# Designing a nanobody against a Blastomonas ACT domain protein

Target, an ACT domain protein from Blastomonas (possibly one domain of it): MSCENWRFEVEAMIDPQSLLRVLGYFAQRSVVPDALQMRVGDDKMTISLTVSDLARAHALIVAAKLEQIVLVQSVRLDELEQTERERAAA

Starting nanobody, numbered sequentially along the chain: QVQLQESGGGLVQAGGSLRLSCAASGNIFSLDIMGWYRQAPGKEREFVAAIDNDEFKVYADSVKGRFTISRDNAKNTVYLQMNSLKPEDTAVYYCASEDGEYWGQGTQVTVSS

Predicted complex (target, then binder):
Amino acid sequence: MSCENWRFEVEAMIDPQSLLRVLGYFAQRSVVPDALQMRVGDDKMTISLTVSDLARAHALIVAAKLEQIVLVQSVRLDELEQTERERAAA
Amino acid sequence: QVQLQESGGGLVQAGGSLRLSCAASGNIFSLDIMGWYRQAPGKEREFVAAIDNDEFKVYADSVKGRFTISRDNAKNTVYLQMNSLKPEDTAVYYCASEDGEYWGQGTQVTVSS
């Protein structure tokens, strides 16, 4: 009913644990991302996750809790249109 | 199956307070995140507040500092304490489960000038 598709853009310290901590939280919530991309830049890692069919309350809690991870510097949460979800899942 | 029932709405003057309740019943074992949303006439439904089983809370910017979400897991009830109410808070308030699968019928809150 009021479920949407989301992109989480996580900026984290360059650390072997950063990706694991982020993915572990999604696993804890029983959420399987549709897509995952990670890039290591000069000063930080960027972890981008696409998630389908997640209520806004749920997405907001997840984003806020991801920001509490000590290795995470910031989280941006974007609501996606249906077309973007289909492209990301492919 | 989960049923959600809101109560506590009504008419209140600006500056006043109301406390909304959302009672959950049925197969509620897996409910972790619960949320409050609201919809004013002619507007899209908007997020108000959410709470998880650890009582971690998030709020929309428009209500932060005025509204408090809480829960009583023994009663399977989520509350929304609304203080310093403004006419802009007038809406039907809905309680919803974490995946949006279950919604209450809503309770009207009307804040007069």
């Amino acid at each position: 009913m009021s479920c949407e598709n989301w992109r989480f853009e996580v900026e984290a310290m360059i650390d072997p644990q950063s990706l694991l901590r982020v993915l572990g939280y999604f696993a804890q919530r029983s959420v399987v991302p549709d897509a995952l991309q990670m890039r290591v830049g000069d000063d930080k890692m960027t972890i981008s996750l696409t998630v389908s069919d997640l209520a806004r309350a749920h997405a907001l809690i997840v984003a806020a809790k991801l920001e509490q991870i000590v290795l995470v510097q910031s989280v941006r949460l974007d609501e996606l249109e249906q077309t973007e979800r289909e492209r990301a899942a492919a | 199956q989960v049923q959600l029932q809101e109560s506590g709405g009504g008419l209140v003057q600006a500056g006043g307070s109301l406390r909304l309740s959302c009672a959950a019943s049925g197969n509620i074992f897996s409910l972790d995140i619960m949320g409050w949303y609201r919809q004013a006439p002619g507007k899209e439904r908007e997020f108000v507040a959410a709470i998880d089983n650890d009582e971690f809370k998030v709020y929309a910017d428009s209500v932060k500092g005025r509204f408090t979400i809480s829960r009583d897991n023994a009663k399977n009830t989520v509350y929304l304490q609304m203080n310093s109410l403004k006419p802009e808070d007038t809406a039907v308030y809905y309680c919803a489960s974490e995946d949006g699968e279950y919604w209450g019928q809503g309770t009207q809150v009307t804040v007069s000038s």

Every structure here, and every gain or loss in binding, is a computational estimate rather than a measurement.

## Round 1

Does D32L/A50T/D54H at least match the starting design, our first baseline, in predicted binding?

No, it falls far short. In the baseline, the binder's Asp32 (CDR1) and Asp54 (CDR2) form salt bridges with the target's Arg29 and Lys65, while its Ala50 rests against target Ala57 and Ile61. The variant has no reliable modelled pose. Losing the negative charges may explain this, as may crowding at position 50.

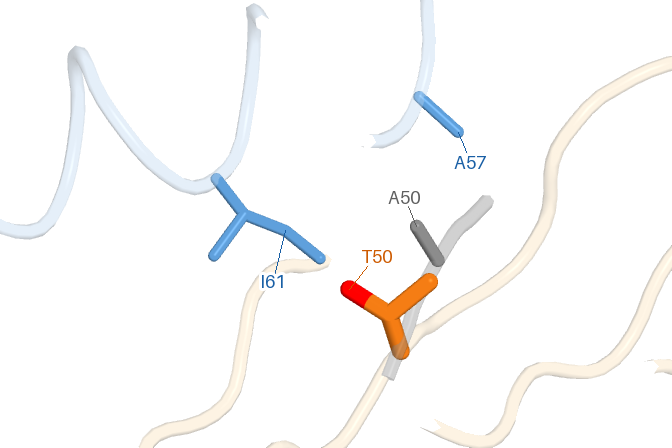
A50T beside target Ala57 and Ile61, with the old side chain gray, the new one orange and target residues blue. The close-ups each come from a single predicted structure, whose polar contacts are dashed; the text follows the consensus of the predictions, so the two can differ.

## Round 2

Would I33T/V58Y raise or lower predicted binding relative to the baseline?

Lower it, by a wide margin. The binder's Ile33 (CDR1) nestles among target Arg29, Ala57, His58 and Ile61, and its Val58 (CDR2) also meets Ile61. The variant cannot be placed with confidence. Threonine offers less nonpolar surface and tyrosine needs more room, so either could spoil the fit against this helical face.

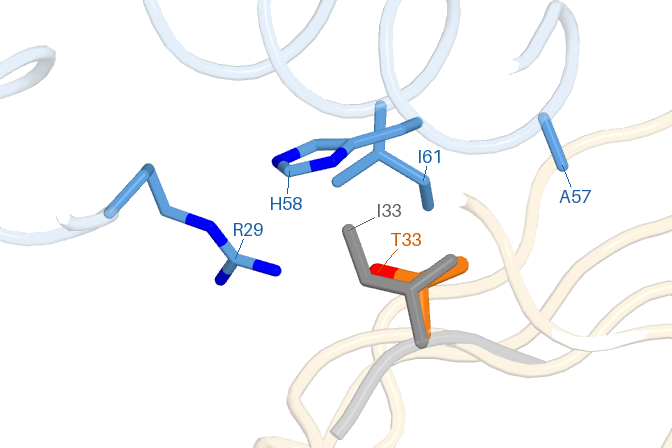
I33T, laid onto the baseline pose, with target Arg29, Ala57, His58 and Ile61.

## Round 3

Put plainly, is D52Q/D99E predicted to help or harm binding?

It harms it severely. The binder's Asp52 (CDR2) pairs with target Lys65, whereas its Asp99 (CDR3) only grazes target Cys3 and Ala55. No dependable pose emerges. Neutral glutamine cannot form a salt bridge, making it the likelier cause, though the longer glutamate is not tested separately.

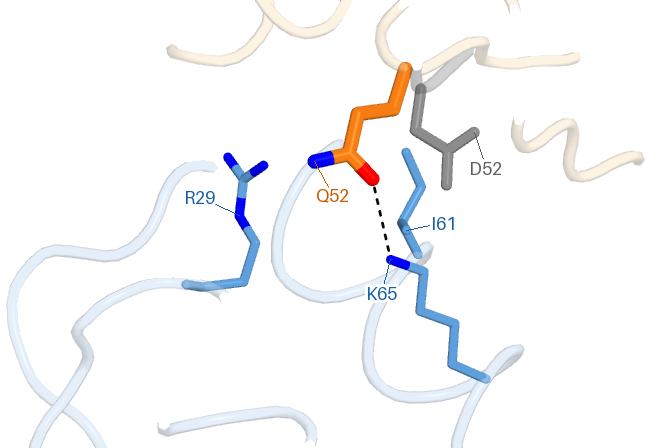
D52Q near target Arg29, Ile61 and Lys65.

## Round 4

What does F56H/G100V do to predicted binding?

It weakens it. The binder's Phe56 (CDR2) lies across target Ala64, Lys65 and Gln68, and its Gly100 (CDR3) brushes target Met1, Ser2 and Ala55. Histidine is a more polar ring, and valine restricts the backbone more than glycine. With the variant's pose uncertain, contacts cannot show which matters.

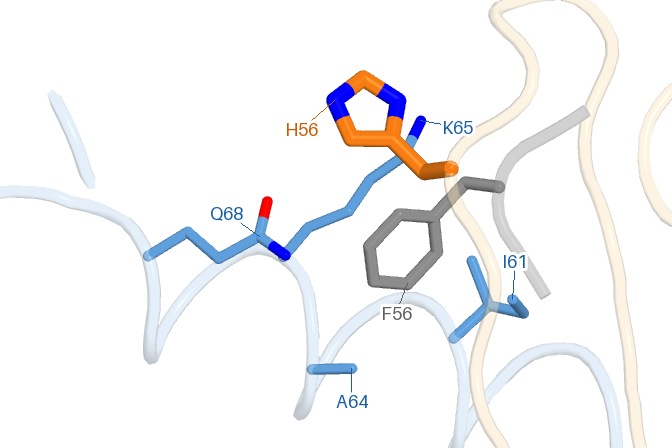
F56H with target Ile61, Ala64, Lys65 and Gln68.

## Round 5

Is the V58Y/D99V variant predicted to gain or lose affinity?

It is expected to lose affinity. The binder's Val58 sits against target Ile61, its Asp99 makes only glancing contact, and the variant finds no convincing pose. Tyr58 has now appeared in two losing variants, which suggests that a large ring fits poorly here, although it has company both times.

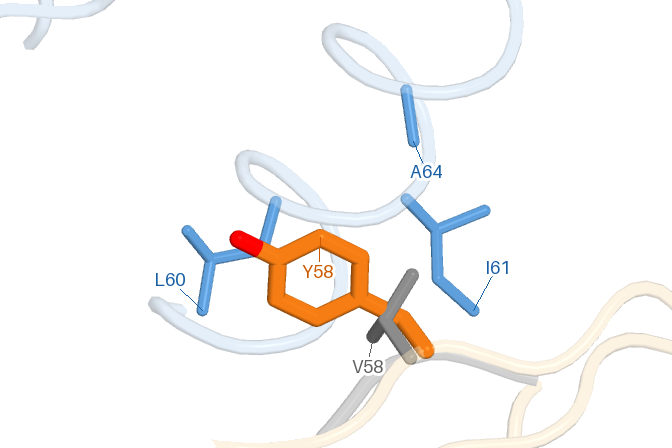
V58Y beside target Leu60, Ile61 and Ala64.

## Round 6

Is I33P/D54G/F56G predicted to bind at least as well as the baseline?

No, it misses that bar by a long way. The substitutions remove the binder's Ile33 from target Ile61 and its neighbours, the acid that pairs with target Lys65, and the ring that covers target Ala64. Glycine has no side chain to replace those contacts, and proline may distort CDR1. No trustworthy pose remains.

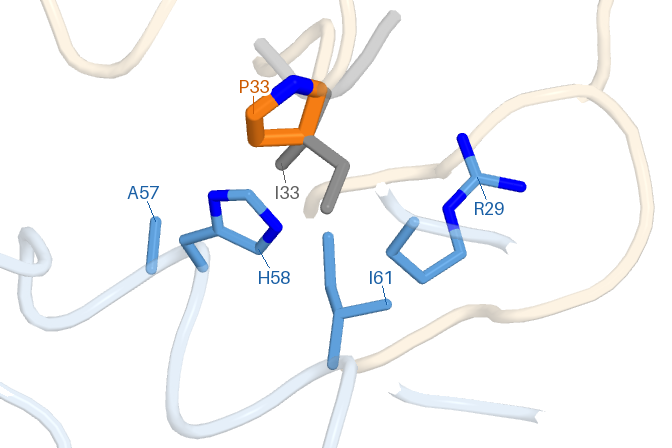
I33P among target Arg29, Ala57, His58 and Ile61.

## Round 7

Does F56V/G100N raise or lower computed binding?

It is predicted to raise it, and this variant becomes the baseline. The binder's Val56 keeps contact with target Lys65 but gives up Ala64 and Gln68. Its Asn100 only skims target Ser2 and Ala55, while its Asp52 newly leans on target Ile61. The aromatic ring is evidently dispensable. A smaller residue may let CDR2 settle differently, but neither substitution can take sole credit.

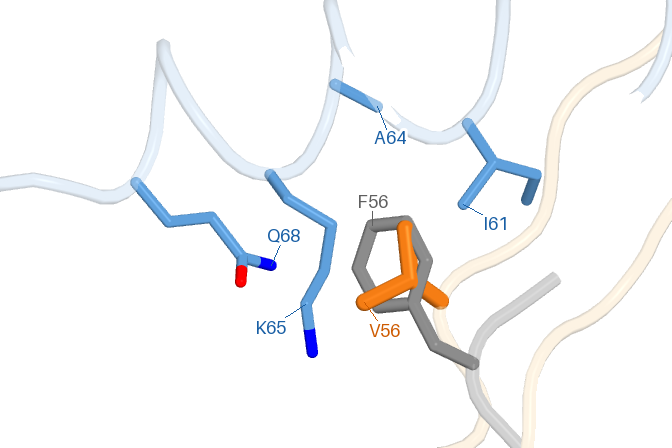
F56V with target Ile61, Ala64, Lys65 and Gln68.

## Round 8

Does I28T/V56T/D99N help or harm modelled binding?

It helps, and all three substitutions carry forward. The binder's Thr56, shaped much like valine, stays against target Lys65 and adds a hydrogen bond to Gln68.

In the outgoing baseline, the binder's Asp99 hydrogen-bonds to target His58 and the backbone of Ala55, and also rests on His58. Asn99 instead bonds to the backbone of target Asp53 and Ala55 and lies against Leu54. An amide can both donate and accept hydrogen bonds, which may suit this strand and loop. Binder position 28 (CDR1) has no steady contact before or after.

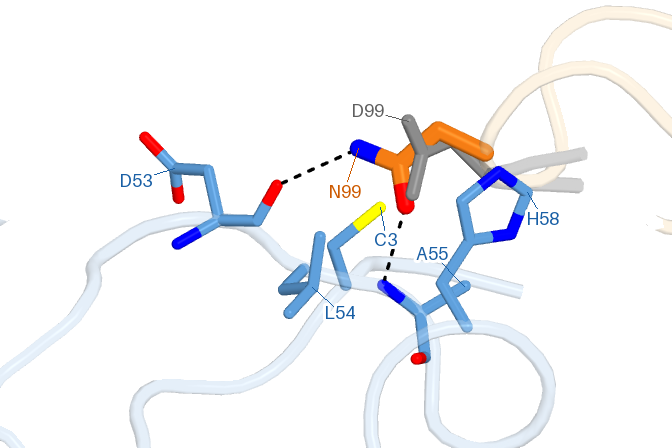
D99N with target Cys3, Asp53, Leu54, Ala55 and His58.

## Round 9

What is the expected effect of A50G/T56I/N99F on binding?

It weakens predicted binding sharply. The binder's Gly50 loses target Ala57 and scarcely reaches Ile61. Its Ile56 touches target Ile61 and Lys65 but cannot hydrogen-bond to Gln68, and its Phe99 trades the backbone bonds for contact with target His58. The binder's framework Tyr37 also loses its hydrogen bond and packing with target Ala57. The new hydrophobic contacts apparently cannot make up for these losses.

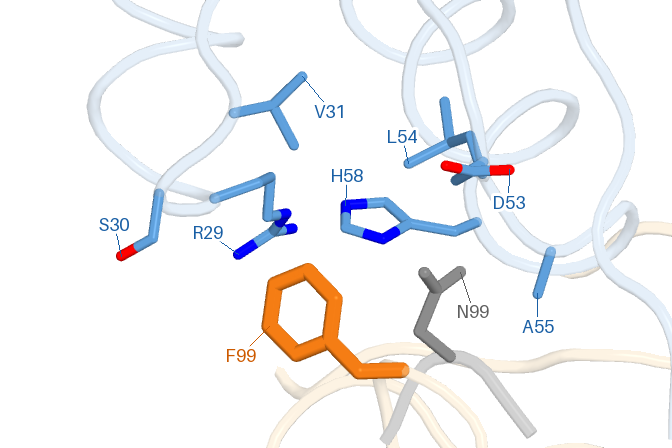
N99F near target Asp53, Leu54, Ala55 and His58.

## Round 10

Is I33P/D52N/D54R expected to gain or lose affinity?

It is predicted to lose a great deal. In the baseline, the binder's Asp52 and Asp54 both pair with target Lys65. Asparagine removes one charge and arginine reverses the other, probably repelling the lysine. Proline also replaces the binder's Ile33, which lies against target Arg29, His58 and Ile61. The resulting pose is too uncertain to interpret.

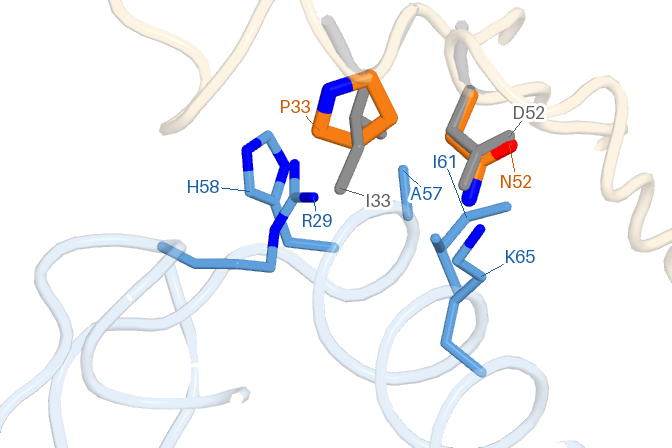
I33P and D52N, laid onto the baseline pose, with target Arg29, Ala57, His58, Ile61 and Lys65.

## Round 11

Can A50L/D52R/D54S equal the baseline's predicted binding?

No, it falls well short and has no credible pose. The binder again loses both acids facing target Lys65, this time with a positive charge at position 52. Leucine may also be too large for the space that the binder's Ala50 fills against target Ala57 and Ile61.

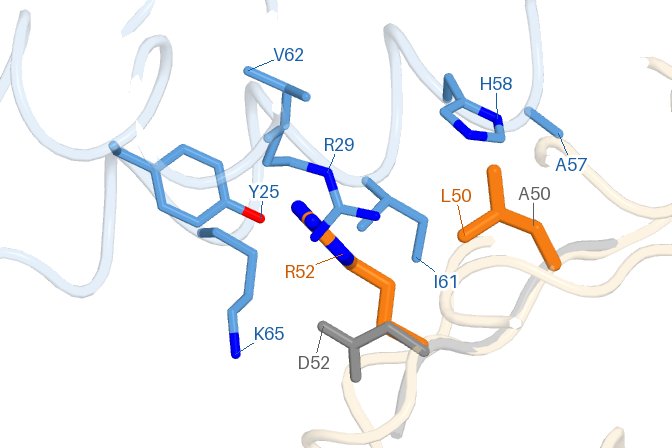
D52R and A50L, laid onto the baseline pose, near target Arg29, Ala57, Ile61 and Lys65.

## Round 12

Relative to the baseline, does M34V/K57A/E98G raise or lower predicted binding?

It is expected to raise it, so this variant is the new baseline. Binder positions 34 (CDR1) and 57 (CDR2) make no steady target contact either way, and position 98 (CDR3) just brushes target His58 as glutamate or glycine. These contacts do not explain the gain. Elsewhere, the binder's Asp52 adds a salt bridge to target Arg29, hinting at an indirect adjustment of the loops.

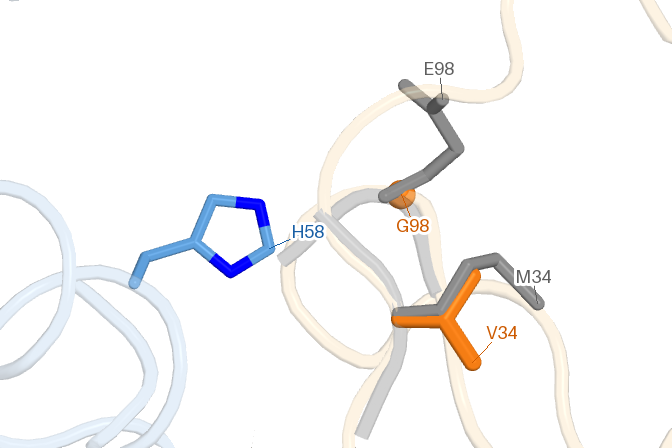
E98G and M34V, with target His58.

## Round 13

Is D32W/I33L/N99T expected to help or harm binding?

It harms it greatly. The binder's Trp32 lies against target Arg29 and His58, but the salt bridge is gone. Its Leu33 keeps target Ala57, His58 and Ile61 while losing Arg29. Its Thr99 barely reaches target Ala55 and His58, giving up asparagine's hydrogen bonds.

The binder's Asp52 also lets go of target Arg29, and its Ala50 of Ile61. A new contact between binder Arg45 and target Met1 apparently offers little compensation.

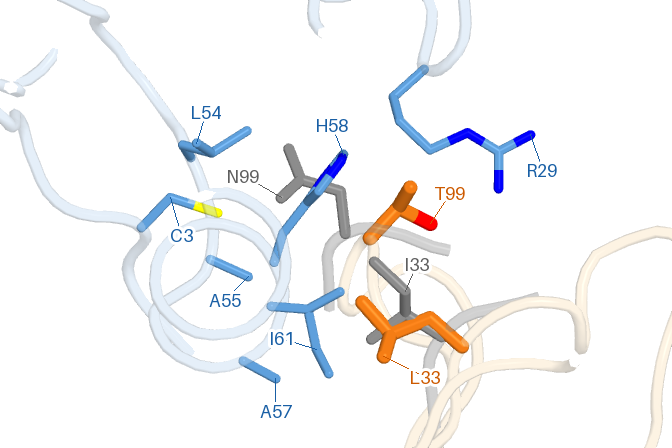
I33L and N99T near target Arg29, Leu54, Ala55, Ala57, His58 and Ile61.

## Round 14

What does D32N/N100R do to computed binding?

It weakens it. Like Asn100 in the baseline, the binder's Arg100 hydrogen-bonds to the backbone of target Ser2 and rests on Ala55, and it adds salt bridges to target Glu4 and Asp53. The binder's Asn32, however, loses the salt bridge to target Arg29 and hardly touches it. That pairing may be worth more than the new ones, though the two effects are not separated.

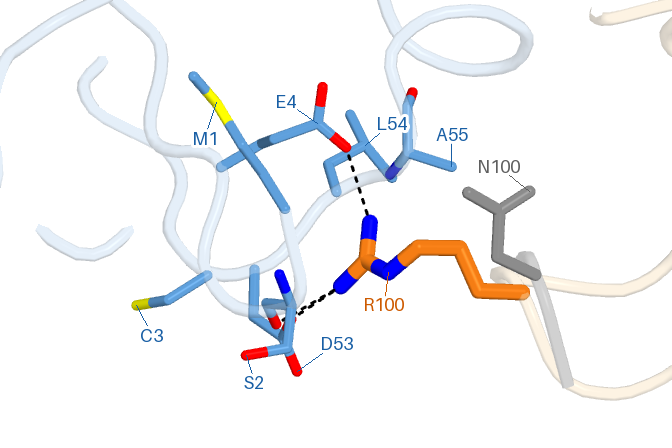
N100R near target Ser2, Glu4, Asp53 and Ala55.

## Round 15

Is I33T/G35Y/D52Q more likely to gain or lose modelled affinity?

It is predicted to lose heavily, and its pose is unresolved. The binder's Asp52 now pairs with both target Arg29 and Lys65, which glutamine cannot do by charge. Threonine shrinks the nonpolar contact that the binder's Ile33 makes around target Ile61. Tyrosine also adds bulk where the binder's Gly35 (CDR1) just grazes target Ala57, perhaps causing crowding.

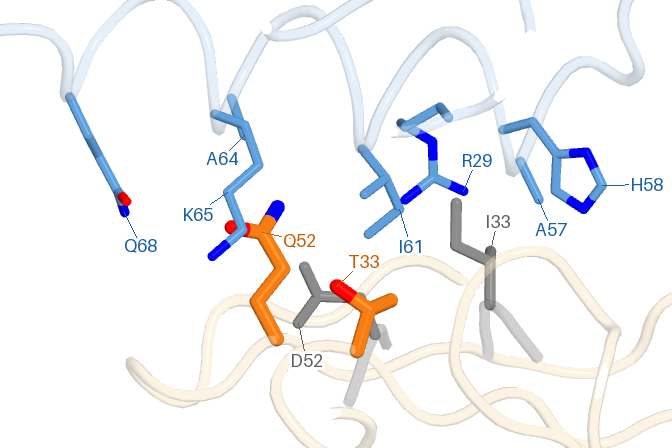
D52Q and I33T near target Arg29, Ala57, His58, Ile61 and Lys65.

## Round 16

Does I51L/T56P/N100D clear the bar set by the baseline's predicted binding?

No, it lands far below. Binder position 51 (CDR2) has only marginal contact with target Ile61 either way. The binder's Pro56 meets target Ala64, Lys65 and Gln68, but loses the hydrogen bond to Gln68 and constrains the loop. Its Asp100 still hydrogen-bonds to target Ser2 and touches Ala55, yet brings negative charge toward the acidic Glu4 and Asp53. Either could contribute, but the largely preserved contacts do not readily explain so large a drop.

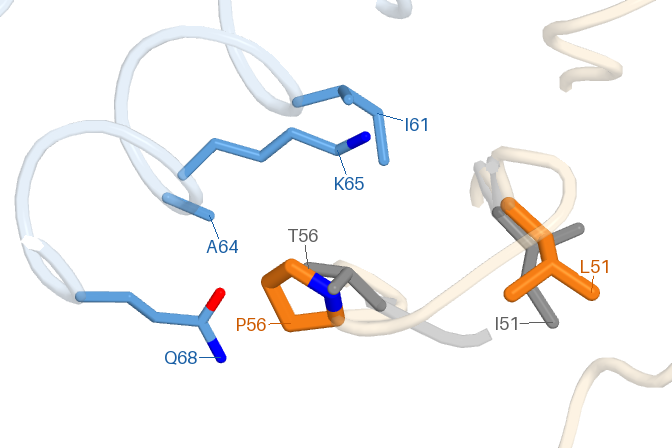
T56P and I51L with target Ile61, Ala64, Lys65 and Gln68.

## The best design and what this target favors

The best design comes from round 12 and carries I28T/M34V/F56T/K57A/E98G/D99N/G100N. It has a confidently modelled interface and is predicted to bind far better than the starting nanobody.

Its sequence: QVQLQESGGGLVQAGGSLRLSCAASGNTFSLDIVGWYRQAPGKEREFVAAIDNDETAVYADSVKGRFTISRDNAKNTVYLQMNSLKPEDTAVYYCASGNNEYWGQGTQVTVSS

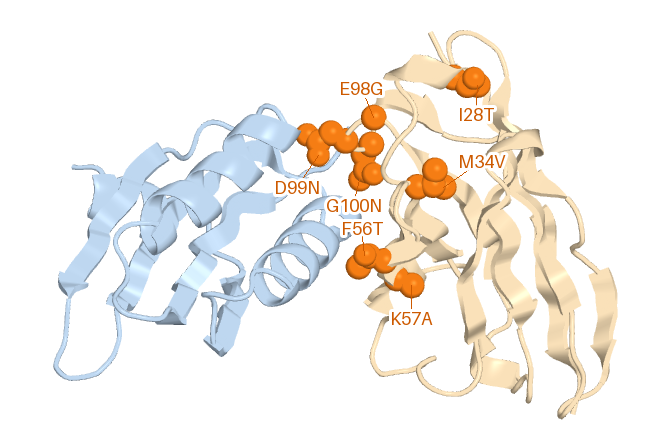
The whole final complex, with the target pale blue, the binder pale orange and side chains that differ from the start as orange spheres.

Because the substitutions come in groups, the lessons for individual positions are inferences. The predictions favor acids at binder positions 32, 52 and 54, facing target Arg29 and Lys65. Every variant that replaces one of them fares worse.

They also favor a close nonpolar fit on the target helix bearing Ala57, Leu60 and Ile61. The binder's Ile33, Ala50 and Val58 supply it together with framework Phe47, while framework Tyr37 hydrogen-bonds to the backbone of target Ala57.

Around this core, compact polar side chains do well. The binder's Thr56 bonds to target Gln68, its Asn99 to His58 and the backbone of Asp53 and Ala55, and its Asn100 to the backbone of Ser2.

The predictions argue against neutralizing or reversing the binder's three acids, replacing Ile33, resizing Ala50, adding a large ring at 35 or 58, placing proline at 56, or giving up the amide at 99.